Student: A tryptophan on one of the target's helices sits at the heart of this site. The target is a MarR family transcriptional regulator from Acetobacteraceae, and the binder is a nanobody, numbered sequentially rather than by an antibody scheme.

Target: MTASAKRNNAETPKRTSRPDDSAPLVLQAFLPYRLSVVTEAVSGLFASRYQERFGISIAEWRVVAVVGEHVTQTTQEVIERTGMDRVRVSRAVIRLSDKGLLDRQPHPRDQRAQILRLTRQGQAIYRQIVPLAWELEAALAGALTDAERRQLDNILDKIGQRAKEIASGE

Starting binder: QVQLQESGGGLVQAGGSLRLSCVASGRPVSELTNVWFRQAPGKERKFVAAIMNERTFYAESVKGRFTISRDNAKNTVHLQMNSLKPEDTAVYYCHSPDSERRRTYWGKGTQVTVSS

Modelled complex:
Amino acid sequence: MTASAKRNNAETPKRTSRPDDSAPLVLQAFLPYRLSVVTEAVSGLFASRYQERFGISIAEWRVVAVVGEHVTQTTQEVIERTGMDRVRVSRAVIRLSDKGLLDRQPHPRDQRAQILRLTRQGQAIYRQIVPLAWELEAALAGALTDAERRQLDNILDKIGQRAKEIASGE
Amino acid sequence: QVQLQESGGGLVQAGGSLRLSCVASGRPVSELTNVWFRQAPGKERKFVAAIMNERTFYAESVKGRFTISRDNAKNTVHLQMNSLKPEDTAVYYCHSPDSERRRTYWGKGTQVTVSS
Repeated sequence: MTASAKRNNAETPKRTSRPDDSAPLVLQAFLPYRLSVVTEAVSGLFASRYQERFGISIAEWRVVAVVGEHVTQTTQEVIERTGMDRVRVSRAVIRLSDKGLLDRQPHPRDQRAQILRLTRQGQAIYRQIVPLAWELEAALAGALTDAERRQLDNILDKIGQRAKEIASGE
Repeated sequence: QVQLQESGGGLVQAGGSLRLSCVASGRPVSELTNVWFRQAPGKERKFVAAIMNERTFYAESVKGRFTISRDNAKNTVHLQMNSLKPEDTAVYYCHSPDSERRRTYWGKGTQVTVSS
């Protein structure tokens, strides 16, 4: 029996305040840092598979993935679906267009919007990457039970939504 | 919310055929990406075939032998497996990523065994 019912009467020692006594951030327990470390590890796996083989960056892959999943996408839809800022999306779109992987056309009802579509070459790249991406996701998920996967999906949604609310002042 | 149930596995001789089915509930299969994976003993899950927005994708090892299709009326995805080889022996899983809901769904799998 290791659980003791011993009464804890221990008095916390009084501490003298000092100018250099601050509450340091414990980075290894700081949730945003932990999320970023995991994100970089996962993104590194994708980068190693796609950039060296296909000559596209992770930002470019995300654009290809979003546009390839649908027939067409606007630039704004790509921003929303990837979570990348407009500048990063715009640069990726330009680089993909320069590589002959993506076409851009003016939106028929909004001249400031562009409609994005994969070229034939872009579709060929997409077809090669998609199975690799699904296999990588399955490999990562293999460390999780079904219950843990469902919980993770819910947690990611909650944190993502909360971050959006804080950013917009809601 | 989305549930996937595989069927059609079994024991078959090399050179034979099987047809796997995956019945979906909770959403129309026409609105989902539908993927088949397989897992041989002691191995990682491997991509087999997918159907997304009427486009089909196949692993190189199964091209020309396997065909994925969709029956929207029965809310079912099929994998027709022809010219089966002993190396096709695995548990086959139906999988459906749903980007609109940011969720993924897996079936429990169906065993396929191809004997020499």

What surrounds that tryptophan?

Tutor: Target Trp134 meets the binder's Thr33, Val35, Phe37, Phe47, Ala50 and Met52. The binder's CDR2 loop also reaches target Glu69 and Arg127, while CDR3 reaches target Asp157. Every structure and binding outcome here is computed, and none is measured. Each mutant is made from, and compared with, the best so far, our working design.

Student: Does Asn53Lys with Arg55Gln, both in CDR2, favour or disfavour binding?

Tutor: It is predicted to favour binding, and becomes the working design. Asn53 hydrogen-bonded to the backbone of target Glu69; lysine rests against that acid, plausibly helped by its positive charge. Gln55 keeps arginine's bond to the target's Gly68 backbone and adds one to Gln123. Either substitution could be responsible.

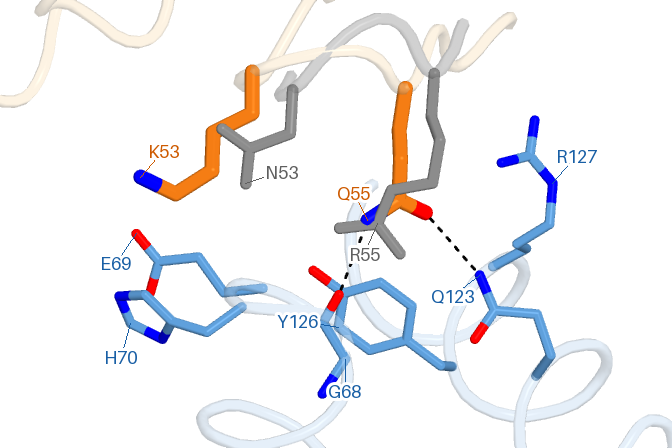
Asn53Lys and Arg55Gln near Gly68, Glu69 and Gln123, with old side chains gray, new ones orange and target residues blue. Throughout, dashed lines are the polar contacts of just the one model drawn; a bond that most other predictions lack is treated as absent in the text.

Student: Is Met52Leu with Gln55Glu likely to be harmful?

Tutor: Yes, likely harmful. Met52, in CDR2, lay against target Glu69, Tyr126 and Trp134; branched leucine only grazes the first two. Glu55 trades glutamine's hydrogen bonds for a salt bridge to target Arg127, apparently too little compensation.

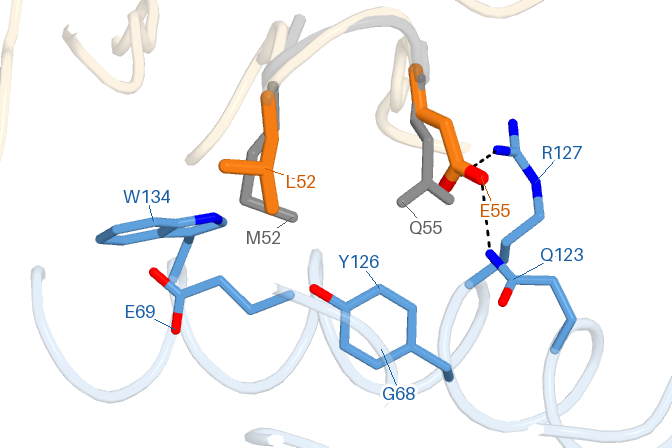
Met52Leu and Gln55Glu with target Glu69, Tyr126, Arg127 and Trp134.

Student: Summarise the consequence of Ala50Trp in CDR2 with Arg103His in CDR3.

Tutor: Greatly reduced predicted binding. Ala50 touched target Trp134, and Arg103 bonded to target Asn154 and Asp157. The mutant cannot be placed reliably, so crowding at 50 and lost charge at 103 are only guesses.

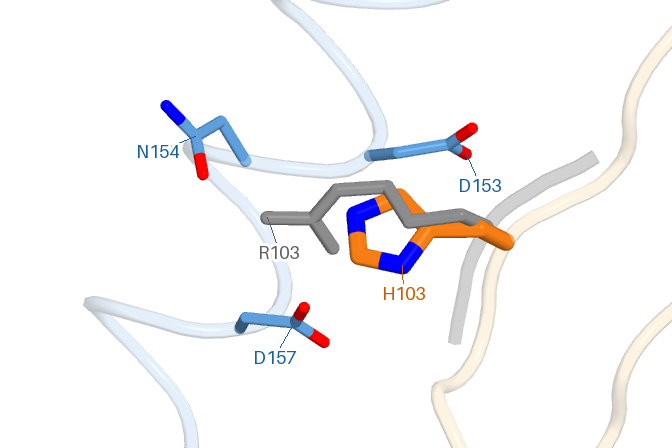
Arg103His with target Asp153, Asn154 and Asp157.

Student: Which way does Met52His alone move binding?

Tutor: The prediction disfavours it. Histidine retains target Glu69 but loses Tyr126 and Trp134. A flexible, greasy methionine probably fits those aromatic rings better than a short polar ring does.

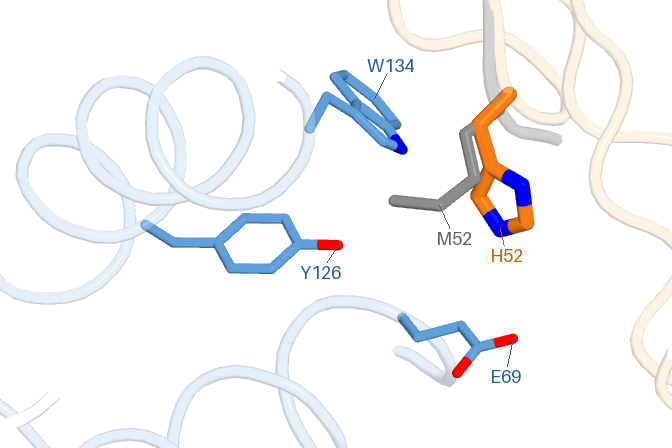
Met52His with target Glu69, Tyr126 and Trp134.

Student: Would Gln55Glu with Arg102Ile do harm?

Tutor: Yes, it likely weakens binding. Glu55 again swaps its hydrogen bonds for pairing with target Arg127. In CDR3, uncharged isoleucine gives up Arg102's salt bridge to target Asp157 and finds no lasting partner.

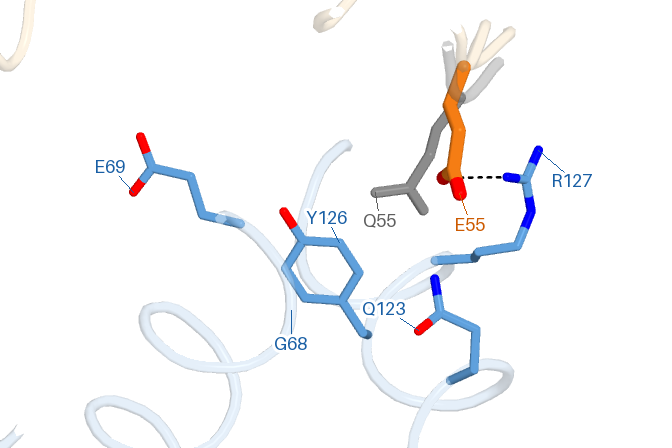
Gln55Glu with target Gly68, Gln123 and Arg127.

Student: What follows from Phe57Val with Arg102Pro?

Tutor: Sharply reduced binding is predicted. Phe57, in CDR2, covered target Tyr126, Arg127 and Val130; the smaller valine loses Tyr126, though it picks up Pro131. Proline merely brushes target Asp157, without the salt bridge. Both losses may matter.

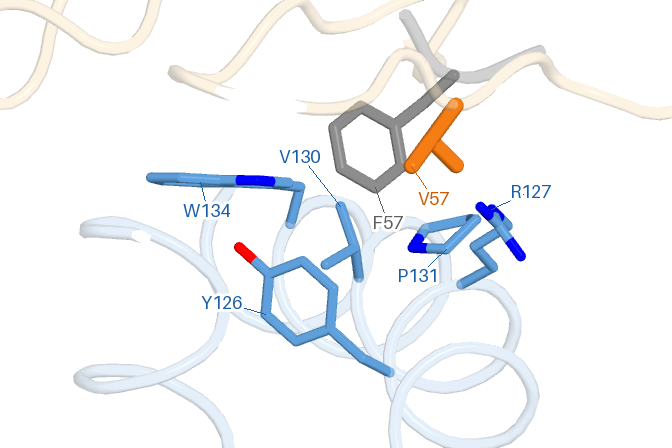
Phe57Val with target Tyr126, Arg127, Val130 and Pro131.

Student: Does Lys53Asp with Gln55Leu favour or disfavour binding?

Tutor: It is expected to disfavour binding. Aspartate hardly reaches target Glu69, whose like charge may repel it. Leucine's side chain cannot replace glutamine's hydrogen bonds to target Gly68 and Gln123, and only skims Arg127.

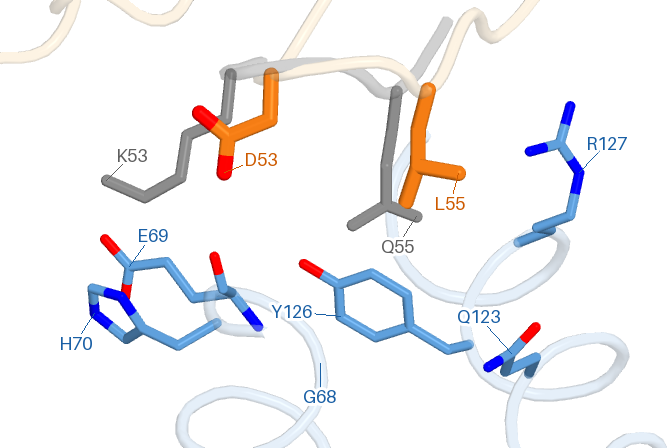
Lys53Asp and Gln55Leu with target Gly68, Glu69, Gln123 and Arg127.

Student: Is Ser99Val with Arg103Asp, both in CDR3, likely to hurt?

Tutor: Yes, likely harmful. Valine drops serine's faint contact with target Glu69. Asp103 lies against target Arg150, abandoning arginine's contacts with Asp153, Asn154 and Asp157. That acidic patch presumably prefers a positive partner.

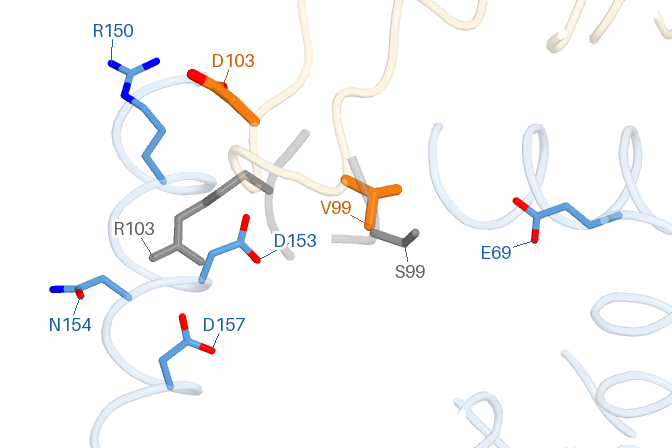
Ser99Val and Arg103Asp with target Glu69, Arg150, Asp153 and Asp157.

Student: Sum up Ala50Ile with Thr56Asp, both in CDR2.

Tutor: Much weaker modelled binding. Isoleucine still touches target Trp134, but the binder's Thr33 and Val35 no longer do, suggesting that the added bulk displaces them. Asp56 also loses threonine's backbone hydrogen bond to target Arg127.

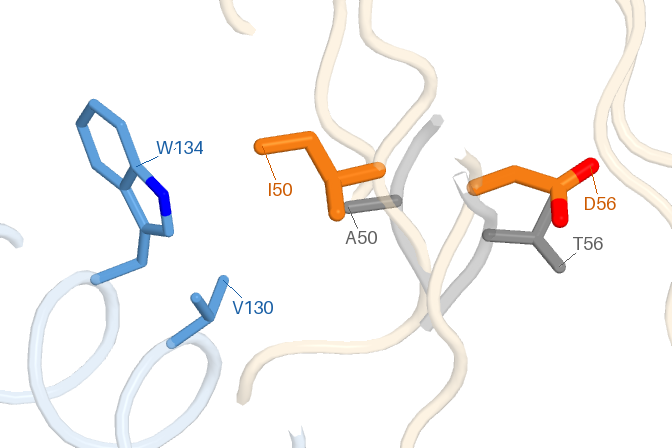
Ala50Ile and Thr56Asp with target Val130 and Trp134.

Student: Does Glu54Gln favour or disfavour binding?

Tutor: It does neither in the prediction, so the working design stays. Neither residue at this CDR2 position holds a steady target contact, which probably explains why the charge matters little.

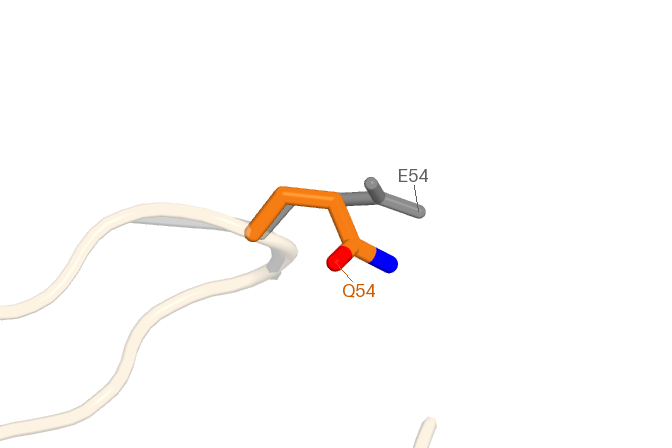
Glu54Gln, with no target residue close enough to be drawn.

Student: Is Glu31Asp in CDR1 with Thr56Tyr likely to be harmful?

Tutor: No, likely beneficial, and both substitutions join the working design. Position 31 has no stable target contact before or after, and Tyr56 keeps threonine's backbone bond to target Arg127. The contacts don't explain the gain.

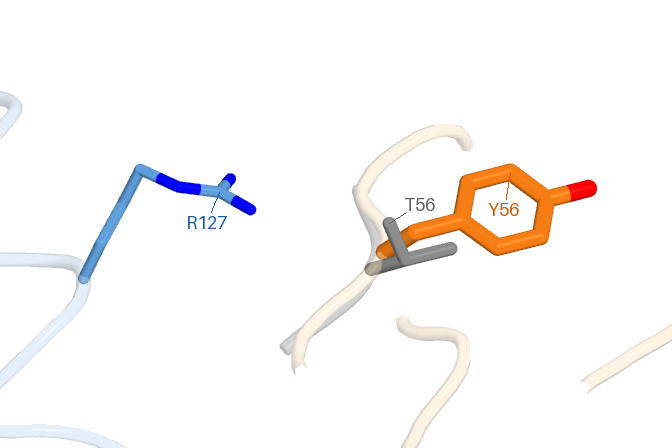
Thr56Tyr with target Arg127.

Student: What is the consequence of Ala50His alone?

Tutor: Greatly reduced predicted binding. Histidine adds contact with target Val130 and a hydrogen bond to Trp134, yet the binder's Met52 loses Trp134, Phe37 loses Glu135 and Phe57 loses Pro131. This single substitution suggests that a large residue here spoils the surrounding fit.

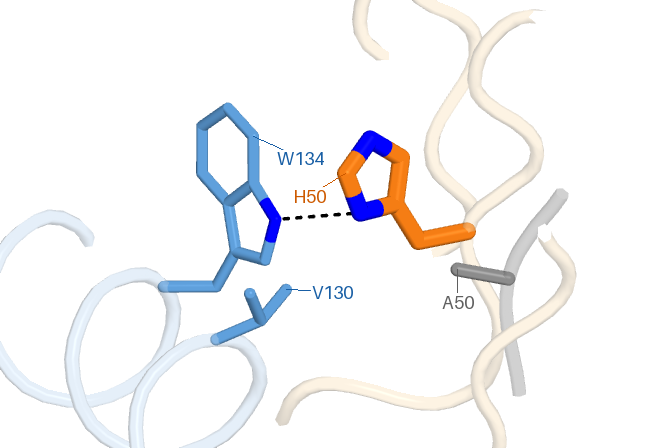
Ala50His with target Val130 and Trp134.

Student: How does Thr33Leu in CDR1 with Tyr56Phe bear on binding?

Tutor: It is predicted to disfavour binding strongly. Leucine still meets target Trp134, and Phe56 keeps the backbone bond to Arg127. However, the binder's Met52 leaves Trp134, and its framework residues Phe37 and Trp106 lose target Glu135 and Ala138. Crowding by leucine is plausible, but the lost tyrosine hydroxyl may contribute.

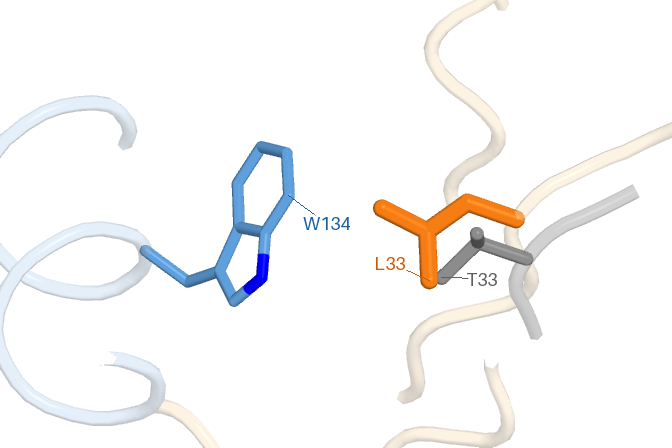
Thr33Leu with target Trp134.

Student: Is Met52Gln with Tyr56Asp likely to be damaging?

Tutor: Yes, likely harmful. Glutamine exchanges methionine's contact with target Trp134 for one with Glu69 and a hydrogen bond to Tyr126. Asp56 keeps the backbone bond to target Arg127 and adds a salt bridge. These polar gains apparently cannot cover the losses.

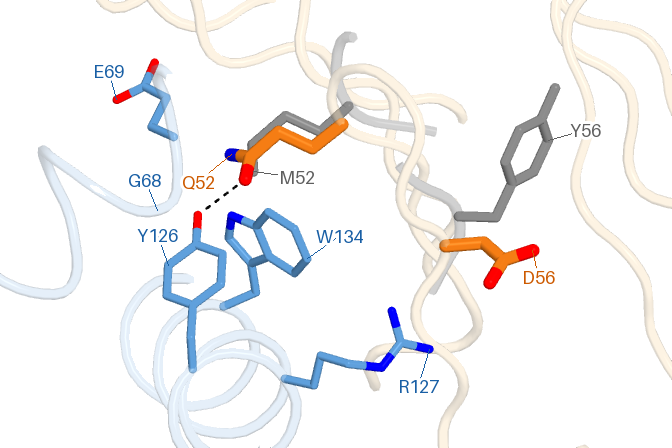
Met52Gln and Tyr56Asp with target Glu69, Tyr126, Arg127 and Trp134.

Student: Summarise Arg103Lys with Thr104Glu in CDR3.

Tutor: Reduced binding is expected. Glu104 forms a salt bridge with target Arg149, which threonine only grazed. Lysine, though still positive, loses arginine's hold on target Asp153, Asn154 and Asp157. Arginine's broad hydrogen-bonding tip may matter as well as its charge.

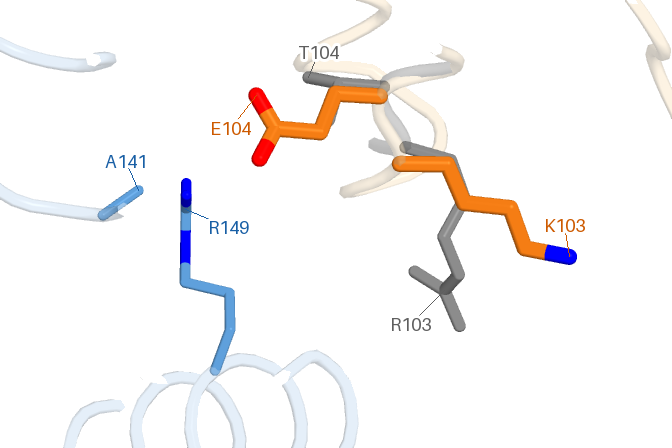
Arg103Lys and Thr104Glu with target Ala141 and Arg149, the old binder laid onto the new pose.

Student: Does Pro97Arg in CDR3 favour or disfavour binding?

Tutor: It is predicted to favour binding, and enters the working design. Proline scarcely reached target Trp134. Arginine lies against that ring and forms a salt bridge with target Glu137, so both its length and its charge seem useful.

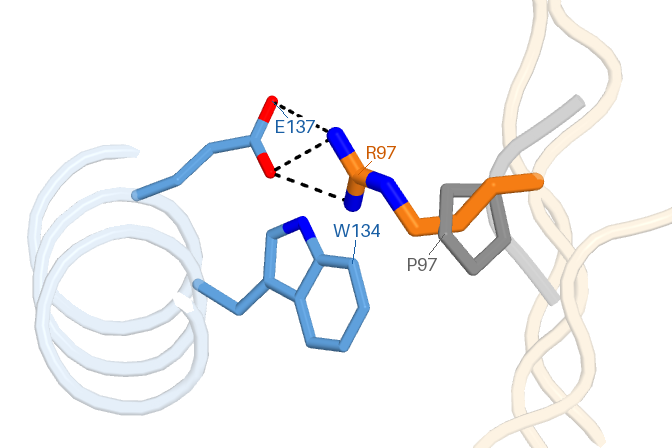
Pro97Arg with target Trp134 and Glu137.

Student: Is Met52His with Arg97His likely to be harmful?

Tutor: Yes, likely very harmful. Both positions lose target Trp134. His52 touches target Glu69 instead, and His97 offers Glu137 a hydrogen bond in place of the salt bridge. The binder's Lys53 also loses the salt bridge it had by now formed with Glu69.

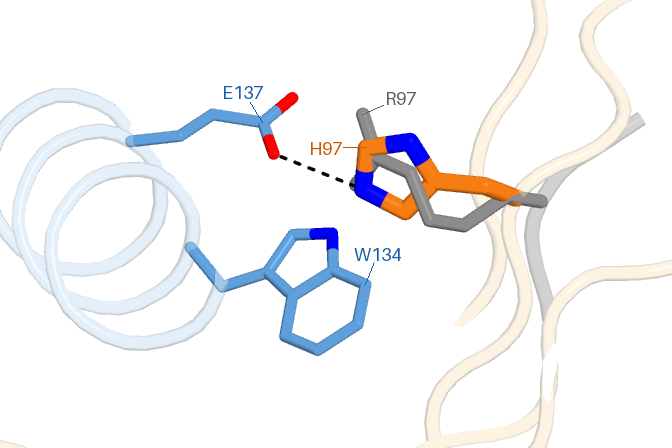
Arg97His with target Trp134 and Glu137.

Student: Which design comes out best overall?

Tutor: The one carrying Glu31Asp, Asn53Lys, Arg55Gln, Thr56Tyr and Pro97Arg. Its predicted binding is far better than the start's, and its interface is modelled with confidence.

Final binder: QVQLQESGGGLVQAGGSLRLSCVASGRPVSDLTNVWFRQAPGKERKFVAAIMKEQYFYAESVKGRFTISRDNAKNTVHLQMNSLKPEDTAVYYCHSRDSERRRTYWGKGTQVTVSS

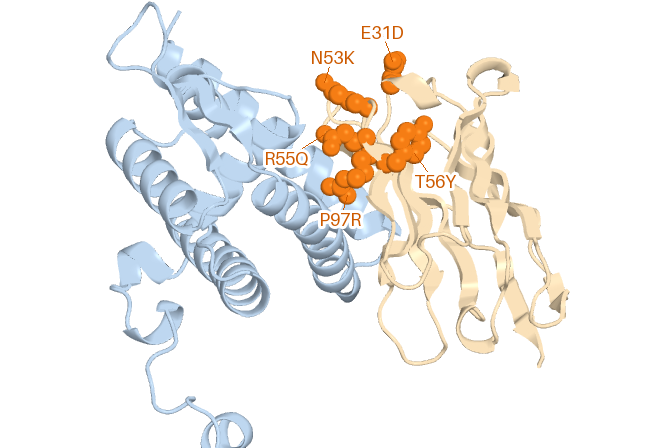
The whole final complex, with the target pale blue, the binder pale orange and side chains that differ from the start as orange spheres.

Student: So what does this target want from a binder?

Tutor: The predictions favour a snug pocket for target Trp134, built from the binder's small Thr33, Val35 and Ala50, aromatic Phe37 and Phe47, and flexible Met52. Alongside it, Phe57 spreads an aromatic ring over target Tyr126, Arg127, Val130 and Pro131.

Around that core, they favour positive side chains facing the target's acids: Lys53 for Glu69, Arg97 for Glu137, and Arg102 and Arg103 for Asp157. Neutral, polar Gln55 bonds to target Gly68 and, in the final design, Arg127. Tyr56 also bonds to Arg127, but through its backbone, so the case for tyrosine is less clear.

They argue against bulk at 50 and possibly 33, against replacing Met52, and against removing those arginines. Acids at 55, 56 or 104 can pair with target arginines, but each came only in a double mutant with weaker predicted binding, so avoid trading established contacts for such a bridge.